# Reading a minibinder interface on an EspA/EspE-like protein

The target was an ESX-1 secretion-associated EspA/EspE-like domain-containing protein from Actinomycetota, possibly a single domain of it. Its site was a long, mostly helical surface mixing nonpolar and charged side chains.

Target sequence: MSVIDAFLTTWSNARQTYGEGTPQTGAQYDNSSTLRGLQSTLESAALGPRWTGSAATEYDEANTEHRRVIGHLADLDRRLATEVDNSAQSVDAGRRNLDDLRKWVVDTANSVPPGENGALMRMVIAQKGLAELQEIMHRSNAESHAIGGRIRALEQEFRALGDQKFLH

The binder had 84 residues and met this surface mainly through its second helix.

Starting sequence: SSEEEIEELEEEAERLLELAMARERRIGELRAEQEGASEEEKERILAEIVMLERAATEDIILALILGRPVRSIRAEDLIDSVLQ

Predicted structure:
């Protein structure tokens, strides 16, 4: 196996982890406009001044709190959708960087002279290719880790909202 | 496990939405009764409608809240799968 073939095998294994399909975007995670619509519906359903007494007061207080919670949910939905979009962009960038790297390695390896000097040059090209491959993977992993951390923080915010809203 | 928690949360959210729809149907029945009612009956019926509207809204909000951790878990799983 040549040193360029060894690079291509390593590259192929790395590239497979990025997949080939269109990455999911945040749109399916963002119900913020629907939640804002529900918030407006509750605003229209608020009791007018013709309603009085303890039942009316309890209804108005609940309606206000419901609108606040829905607004908070909408904000969290948009933040979640943004992180999914960030992931899609990171996947797309990683794919392009890997594809560009493969092209550079192959084209550069094919342009070197024959003989012992060409063999040495192809070894250097393969070594530089593998180093850049590792750097691309490291950046993609760091981005994925940061995105995952922010999504886990959002999950905790969603759970905290549920606990506070519906406890005594 | 995550899959069991997700299924339980989704089932409870669906149950709450079904309950909210049942309350909305009852509100519709009460509004129809209101058209032929005395003034005293109209006030009692309206109070019941208000209570049902509050209850249905609370069911919907709780269903939305229960579903949100599921969405966060699925998004994290999607992102983690990219670099497997």
């Amino acid at each position: 196996m040549s040193v360029i073939d060894a690079f291509l095998t390593t590259w192929s294994n790395a590239r497979q982890t990025y997949g080939e399909g269109t990455p999911q975007t945040g749109a399916q995670y963002d119900n913020s406009s629907t939640l804002r619509g529900l918030q407006s519906t509750l605003e229209s359903a608020a009791l007018g001044p013709r309603w009085t007494g303890s039942a009316a007061t309890e209804y108005d207080e609940a309606n206000t709190e419901h609108r606040r919670v829905i607004g908070h949910l909408a904000d969290l939905d948009r933040r979640l959708a943004t992180e999914v979009d960030n992931s899609a962009q990171s996947v797309d960038a990683g794919r392009r960087n890997l594809d560009d790297l493969r092209k550079w390695v192959v084209d550069t390896a094919n342009s070197v002279p024959p003989g012992e000097n060409g063999a040495l040059m192809r070894m250097v090209i393969a070594q530089k290719g593998l180093a850049e491959l590792q750097e691309i993977m490291h950046r993609s992993n760091a981005e994925s880790h940061a995105i995952g951390g922010r999504i886990r923080a959002l999950e905790q915010e969603f759970r905290a909202l549920g606990d506070q809203k519906f406890l005594h | 496990s995550s899959e069991e928690e997700i299924e339980e949360l989704e089932e409870e959210a669906e149950r709450l939405l079904e309950l909210a729809m049942a309350r909305e149907r009852r509100i519709g029945e009460l509004r129809a009764e209101q058209e032929g009612a005395s003034e005293e009956e109209k006030e009692r019926i309206l109070a019941e409608i208000v209570m049902l509207e509050r209850a249905a809204t609370e069911d919907i909000i709780l269903a939305l809240i229960l579903g949100r951790p599921v969405r966060s878990i699925r998004a994290e799983d999607l992102i983690d799968s990219v670099l497997q």

Every gain or loss in binding below, like every structure, was computed, and none was checked by measurement. Each step made replacements in the best design so far, called the reference. Replaced residues always belong to the binder and sat on its second helix unless noted.

## Step 1: P69→R

P69 rested against target F158 and R159. The bottom line on P69→R was a large improvement in predicted binding, and the variant became the reference.

R69 kept both contacts and added a salt bridge to target E155, despite lying near the positive R159. Proline lacks the backbone NH that a helix needs for hydrogen bonding, so the gain probably reflected a more regular helix as well as the new charge pair.

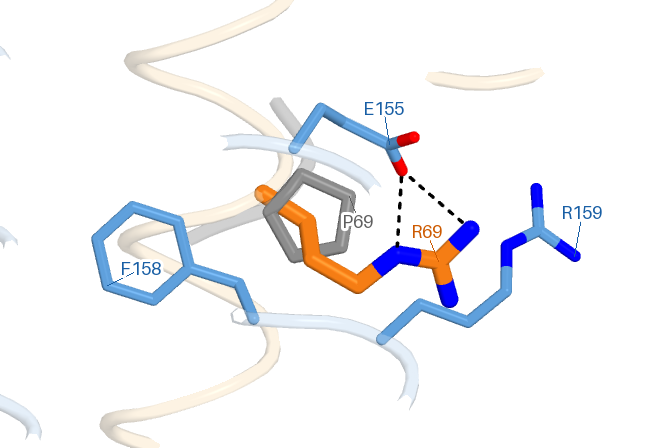
P69→R beside target E155, F158 and R159, with the old side chain gray, the new one orange and target residues blue. Dashes in these pictures mark polar contacts in a single prediction; the text follows the consensus of the predictions, so the two can differ.

## Step 2: L46→Y + R68→Y

L46 touched target W51, while R68 lay against target L35 and F158 and formed a salt bridge with D77. For this variant, predicted affinity declined sharply, and the reference stood.

Both tyrosines kept the old neighbors, but the salt bridge disappeared. A bulky ring may have suited the acidic D77 poorly, although the two replacements were not tested separately.

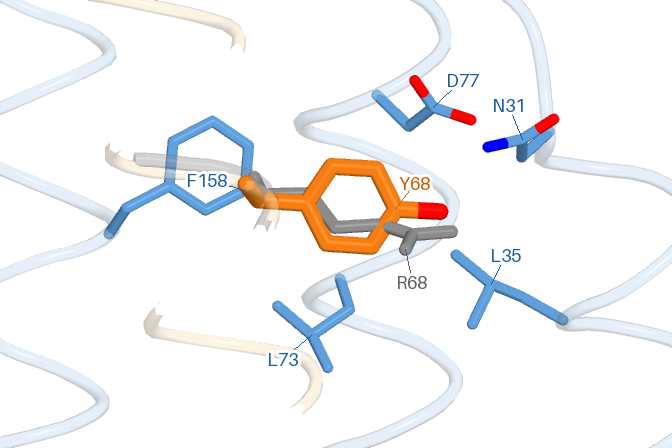
R68→Y with target L35, D77 and F158.

## Step 3: R54→Y + T57→I

R54 paired with target E58 and touched A62, and T57 met target H66. In the modelled complex, the variant bound less favorably than the reference and was dropped.

Y54 contacted target A62 and H66, and I57 reached target L42 as well as H66. The extra packing may not have repaid the lost salt bridge, or two larger residues may have crowded the histidine.

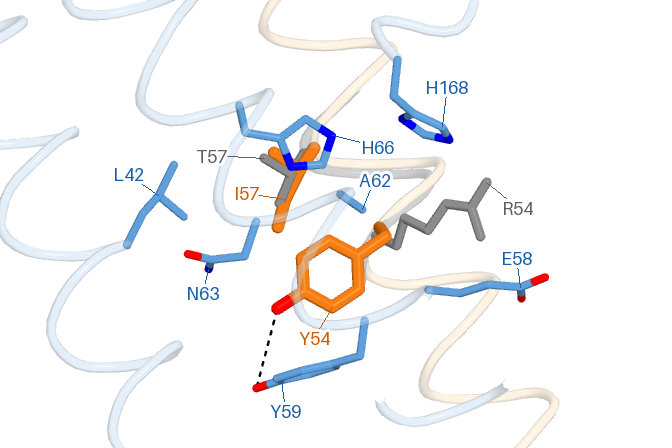
R54→Y + T57→I among target L42, E58, A62 and H66.

## Step 4: L46→A + E58→N + L64→F

L46 sat against target W51, binder E58 hydrogen-bonded to target H66 and touched L167, and L64 grazed target L35, L38 and L73. Predicted recognition of the target was far poorer than in the reference, so nothing was kept.

The variant could not be placed reliably on the target, leaving no new contacts to explain the result.

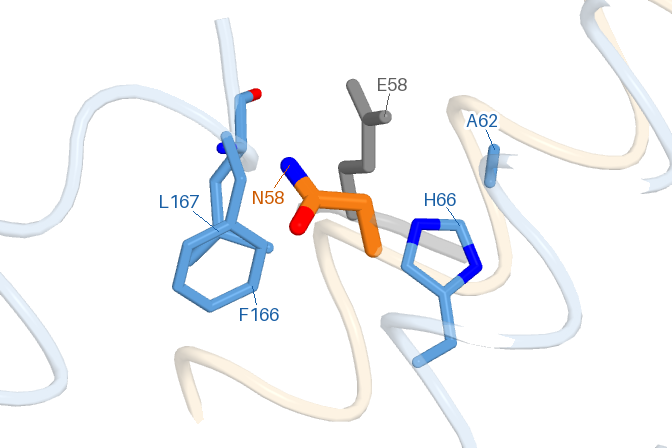
E58→N laid onto the reference pose, near target H66, F166 and L167.

## Step 5: I61→F + I65→Y

I61 contacted target H66 and I70, while I65 nestled against target L73, L161 and G162. The prediction came down to much poorer binding, and both isoleucines stayed.

F61 added target L42 and F166, but Y65 traded its former partners for target F158, and binder E58 lost its hold on target H66. Aromatic rings were probably too large for at least one of these positions.

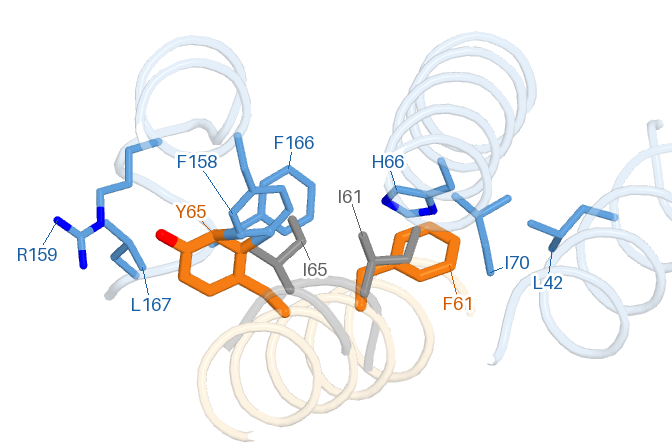
I61→F + I65→Y with target L42, H66, I70, F158 and F166.

## Step 6: L62→K + S72→A + I79→V

L62 touched target G162, S72 met target E155, and I79 lay against target S87, I147 and I151. Computed affinity improved, and all three replacements entered the reference.

K62 hydrogen-bonded to the backbone of target L167, A72 added target F158, and V79 exchanged target S87 for S144. The hydrogen bond, alanine's preference for helices and valine's compact fit could each have helped, but none was isolated.

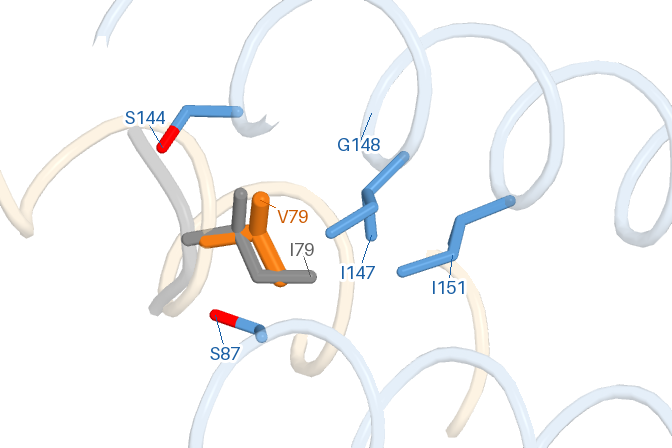
I79→V beside target S87, S144, I147 and I151.

## Step 7: E5→I + A72→L

E5, on the first helix, sat near the like-charged target E155, and A72 touched target E155 and F158. As modelled, the variant bound far less favorably than the reference and was discarded.

I5 made no lasting contact. L72 added target L80 and L154, but binder K62 lost its backbone hydrogen bond and R69 came away from target F158. Leucine may have wedged the surfaces apart, though losing E5 could also have mattered.

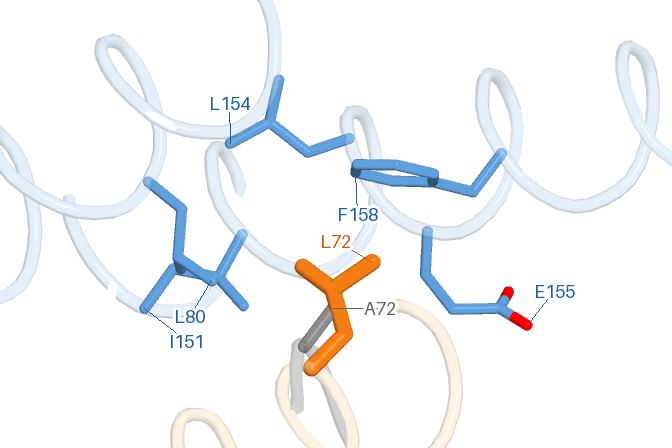
A72→L among target L80, L154, E155 and F158.

## Step 8: L64→V + R69→G

L64 brushed target L35, L38 and L73, while R69 bridged to target E155 and leaned on F158 and R159. Recognition was predicted to be much poorer, and the reference was retained.

V64 remained peripheral, and G69 only skimmed target F158. Glycine offers no side chain and makes helices less stable, so it was the likelier cause.

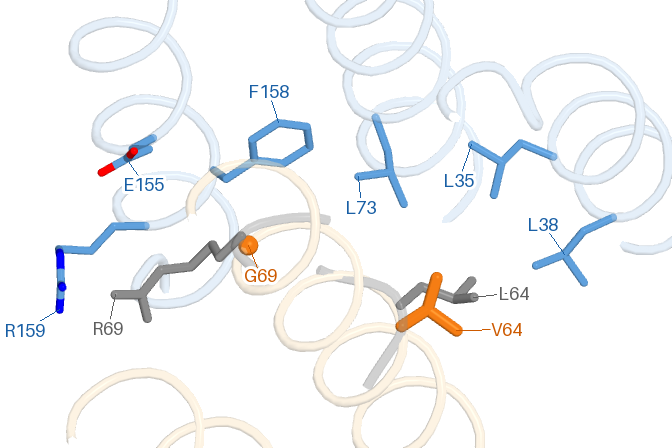
L64→V + R69→G with target L35, L73, E155, F158 and R159.

## Step 9: I73→R + R74→L

Both residues were at the fringe, with I73 just reaching target E155 and R74 just reaching target Y29. The net prediction was poorer binding, so neither replacement was kept.

R73 formed a salt bridge with target E155, and L74 stayed marginal. These contacts did not explain the decline, although E155 already had a partner in binder R69 and may have gained little from another.

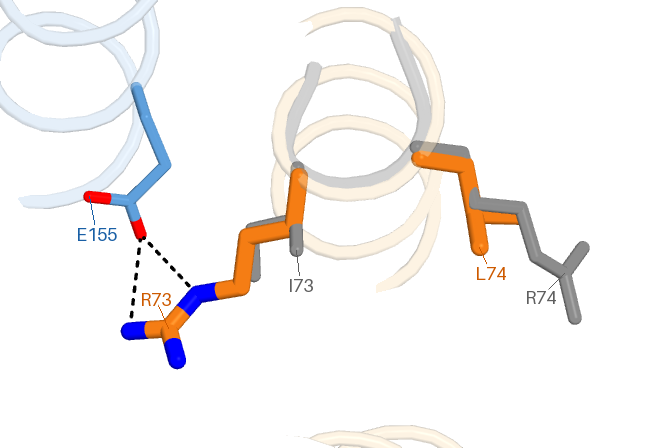
I73→R + R74→L shown with target E155.

## Step 10: I61→F + K62→M + R71→L

I61 touched target H66, I70 and L167, while K62 and R71 hydrogen-bonded to the target backbone at L167 and Y29, respectively. Predicted affinity fell steeply, and the variant was set aside.

The binder shifted on the target. F61 kept target H66 and I70, M62 met target G162, and L71 only brushed target Y29 and L80. Losing two hydrogen-bonding side chains plausibly loosened the fit, and the ring at 61 may have added strain.

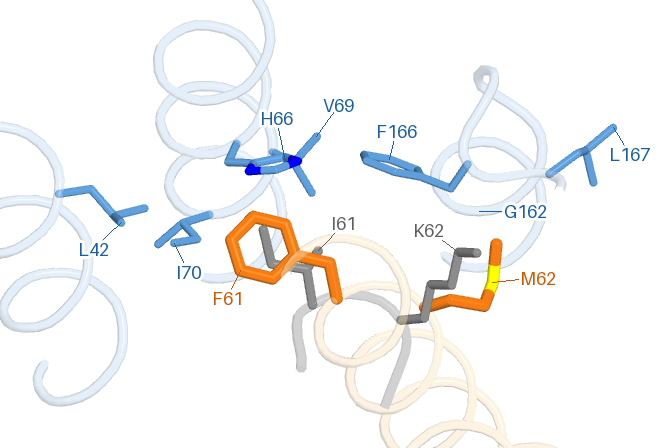
I61→F + K62→M near target H66, I70, G162 and L167.

## Step 11: R69→P

R69 still paired with target E155 and lay against F158 and R159. With proline restored, the modelled binder bound less favorably than the reference, so arginine stayed.

P69 touched target F158 and R159 but made no salt bridge, and binder I65 slipped off target G162. This agreed with step 1, again suggesting a preference for a long, positive residue that suits a helix.

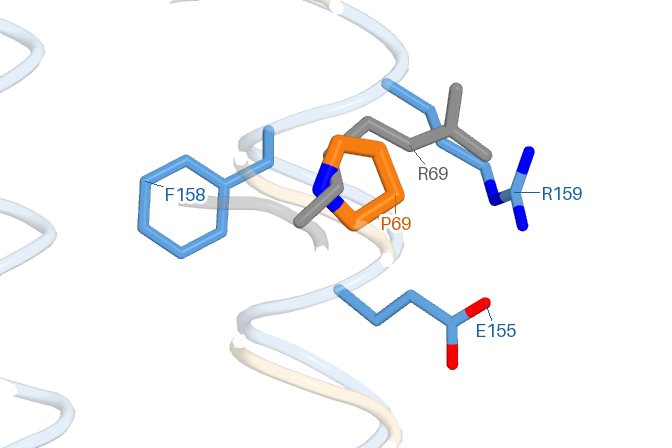
R69→P beside target E155, F158 and R159.

## Step 12: V50→Y + E58→S + L78→S

V50, E58 and L78 contacted target Y59, H66 and Q24, respectively. Predicted recognition was about equal to that of the reference, which was left unchanged.

Y50 spread across target L47, A55, A56 and Y59, S58 hydrogen-bonded to target H66, and S78 had no stable partner. Gains and losses may have cancelled, or these positions may simply have been tolerant.

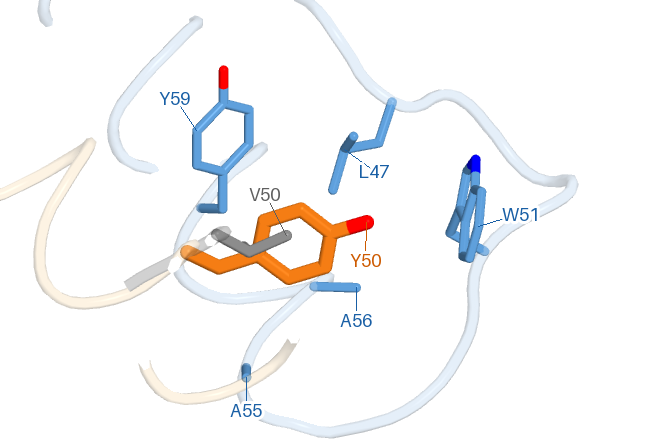
V50→Y with target L47, A55, A56 and Y59.

## Step 13: R54→I + R68→S

R54 formed a salt bridge with target E58 and touched Y59 and A62. R68 formed one with target D77 and touched L35 and F158. The upshot was improved predicted binding, and this pair joined the reference.

I54 kept target Y59 and A62, while S68 hydrogen-bonded to target D77 and kept F158. Binder L46 and V50 gained target A55, and binder I49 gained target W51. Neither salt bridge was therefore essential. Compact residues may have allowed closer seating than the earlier tyrosines did, but the credit could not be divided.

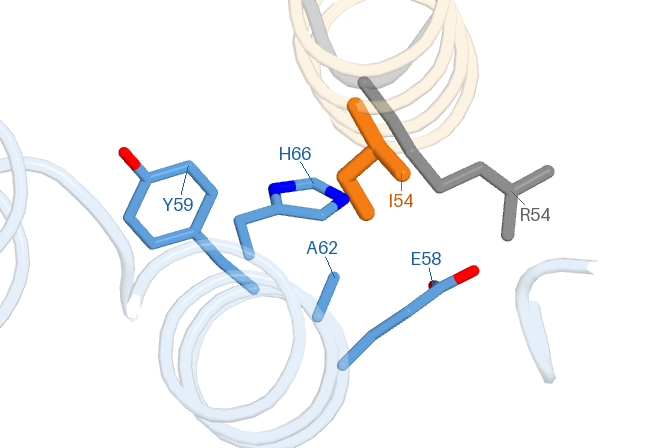
R54→I near target E58, Y59 and A62.

## Step 14: A72→V

A72 sat among target L80, E155 and F158. Computed affinity held roughly steady, and alanine was retained.

V72 had the same neighbors, which suggested room for valine but perhaps not leucine. Binder R69 lost its salt bridge to target E155 at no clear cost, implying that the bridge was only part of that arginine's value.

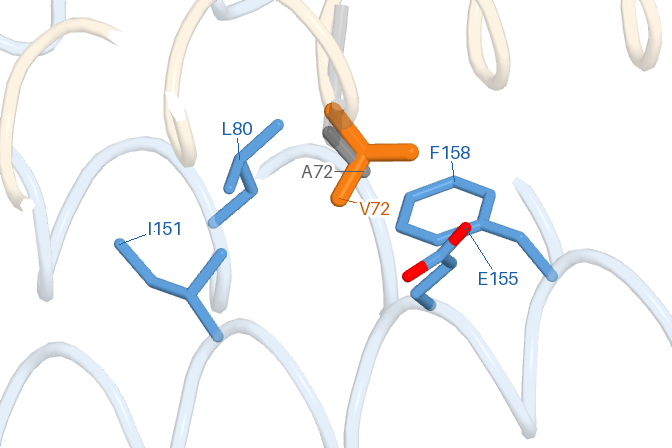
A72→V among target L80, E155 and F158.

## Step 15: L83→F

L83, in the binder's terminal loop, touched target Y18, S140 and N141. In the modelled complex, the variant bound about as favorably as the reference and was not adopted.

F83 contacted target Y18, V91, S140 and S144, and its backbone hydrogen-bonded to that of target T17. Either large nonpolar side chain seemed adequate to cover this patch.

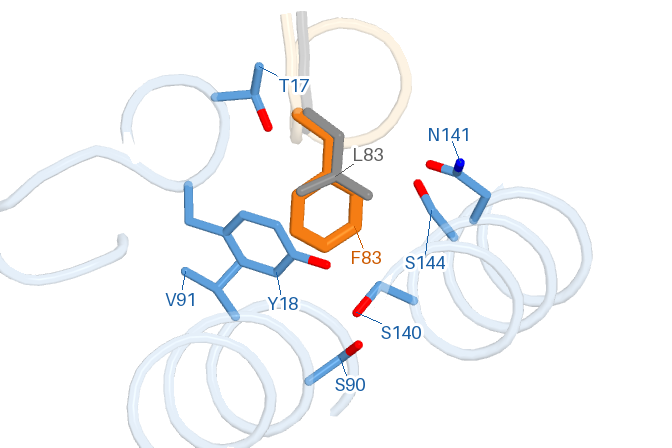
L83→F with target T17, Y18, V91, S140 and S144.

## Step 16: T57→V

T57 rested on target H66. Expected recognition roughly matched that of the reference, so threonine stayed.

V57 added target L42, while binder V50 lost target Y59. Valine has nearly threonine's shape, which suggested that the hydroxyl mattered little here.

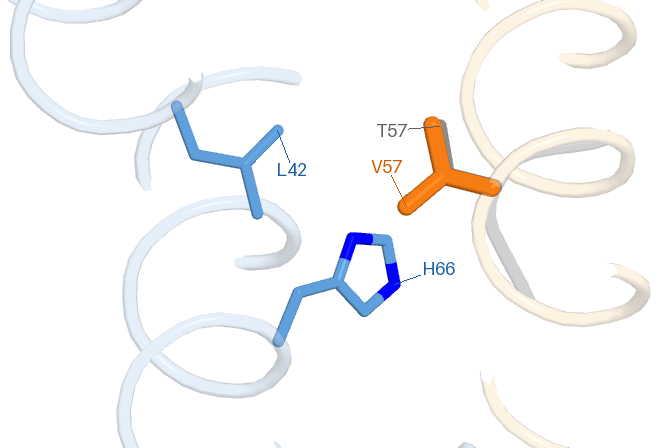
T57→V beside target L42 and H66.

## Step 17: E53→W + V79→Y + L83→S

E53 paired with target R50 and touched W51, V79 met target I147 and I151, and L83 covered target Y18, S140 and N141. Overall, predicted binding was poorer, and the reference stood.

W53 moved to target L42 and Y59, Y79 contacted target S144, I147 and G148, and S83 made no steady contact. The packing gained around target W51 and A55 in step 13 also vanished. Losses at both ends of the interface probably contributed.

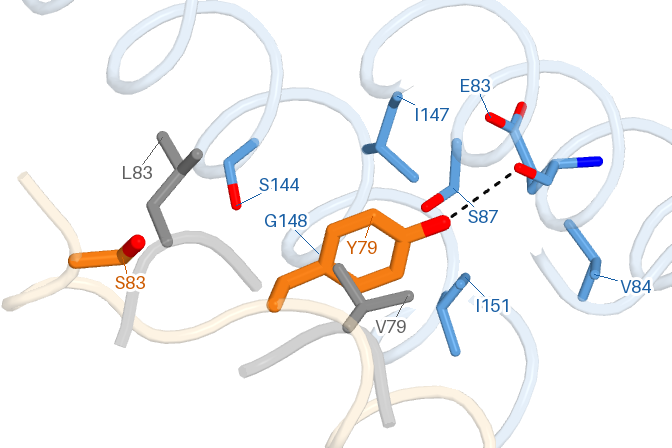
V79→Y + L83→S with target S144, I147, G148 and I151.

## Step 18: R31→K

R31, on the first helix, lay close to the similarly positive target R50. Predicted affinity was essentially unchanged, and arginine stayed.

K31 left the same charge near the same neighbor, so any repulsion presumably persisted.

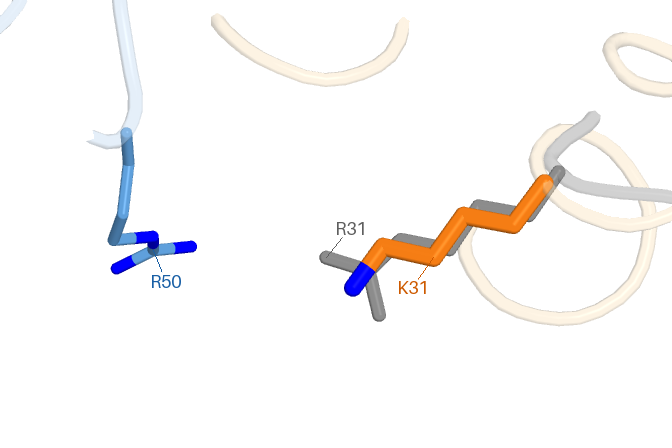
R31→K near target R50.

## The final design and what the target wants

The best design came from step 13 and carried R54→I + L62→K + R68→S + P69→R + S72→A + I79→V. It was predicted to bind far better than the start, with a confidently modelled interface.

Final sequence: SSEEEIEELEEEAERLLELAMARERRIGELRAEQEGASEEEKERILAEIVMLEIAATEDIIKALILGSRVRAIRAEDLVDSVLQ

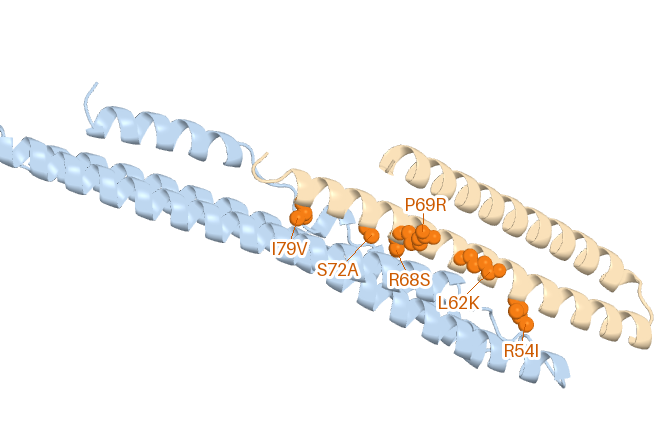
The final complex, with the target pale blue, the binder pale orange and side chains differing from the start as orange spheres.

The predictions favored a long helical face of modest-sized nonpolar side chains. Binder L46, I49, V50 and I54 covered target W51, A55, Y59 and A62. In the middle, binder I61 and I65 met target H66, I70, L73 and L161. Farther along, alanine or valine suited position 72, V79 fitted target I147 and I151, and leucine or phenylalanine served at 83.

Among polar residues, the clearest predicted preference was arginine at 69, facing target E155 and F158. The favored design also placed S68 and R71 against target D77, E53 against target R50, E58 against target H66, and E76 and D80 against target R152.

The predictions disfavored proline at 69. They also went against variants with glycine there, aromatic rings at 54, 61, 65, 68 or 79, or leucine at 71 or 72, though these were only tested alongside other replacements. Added bulk or an extra salt bridge did not reliably help, and the models generally preferred compact side chains on an uninterrupted helix.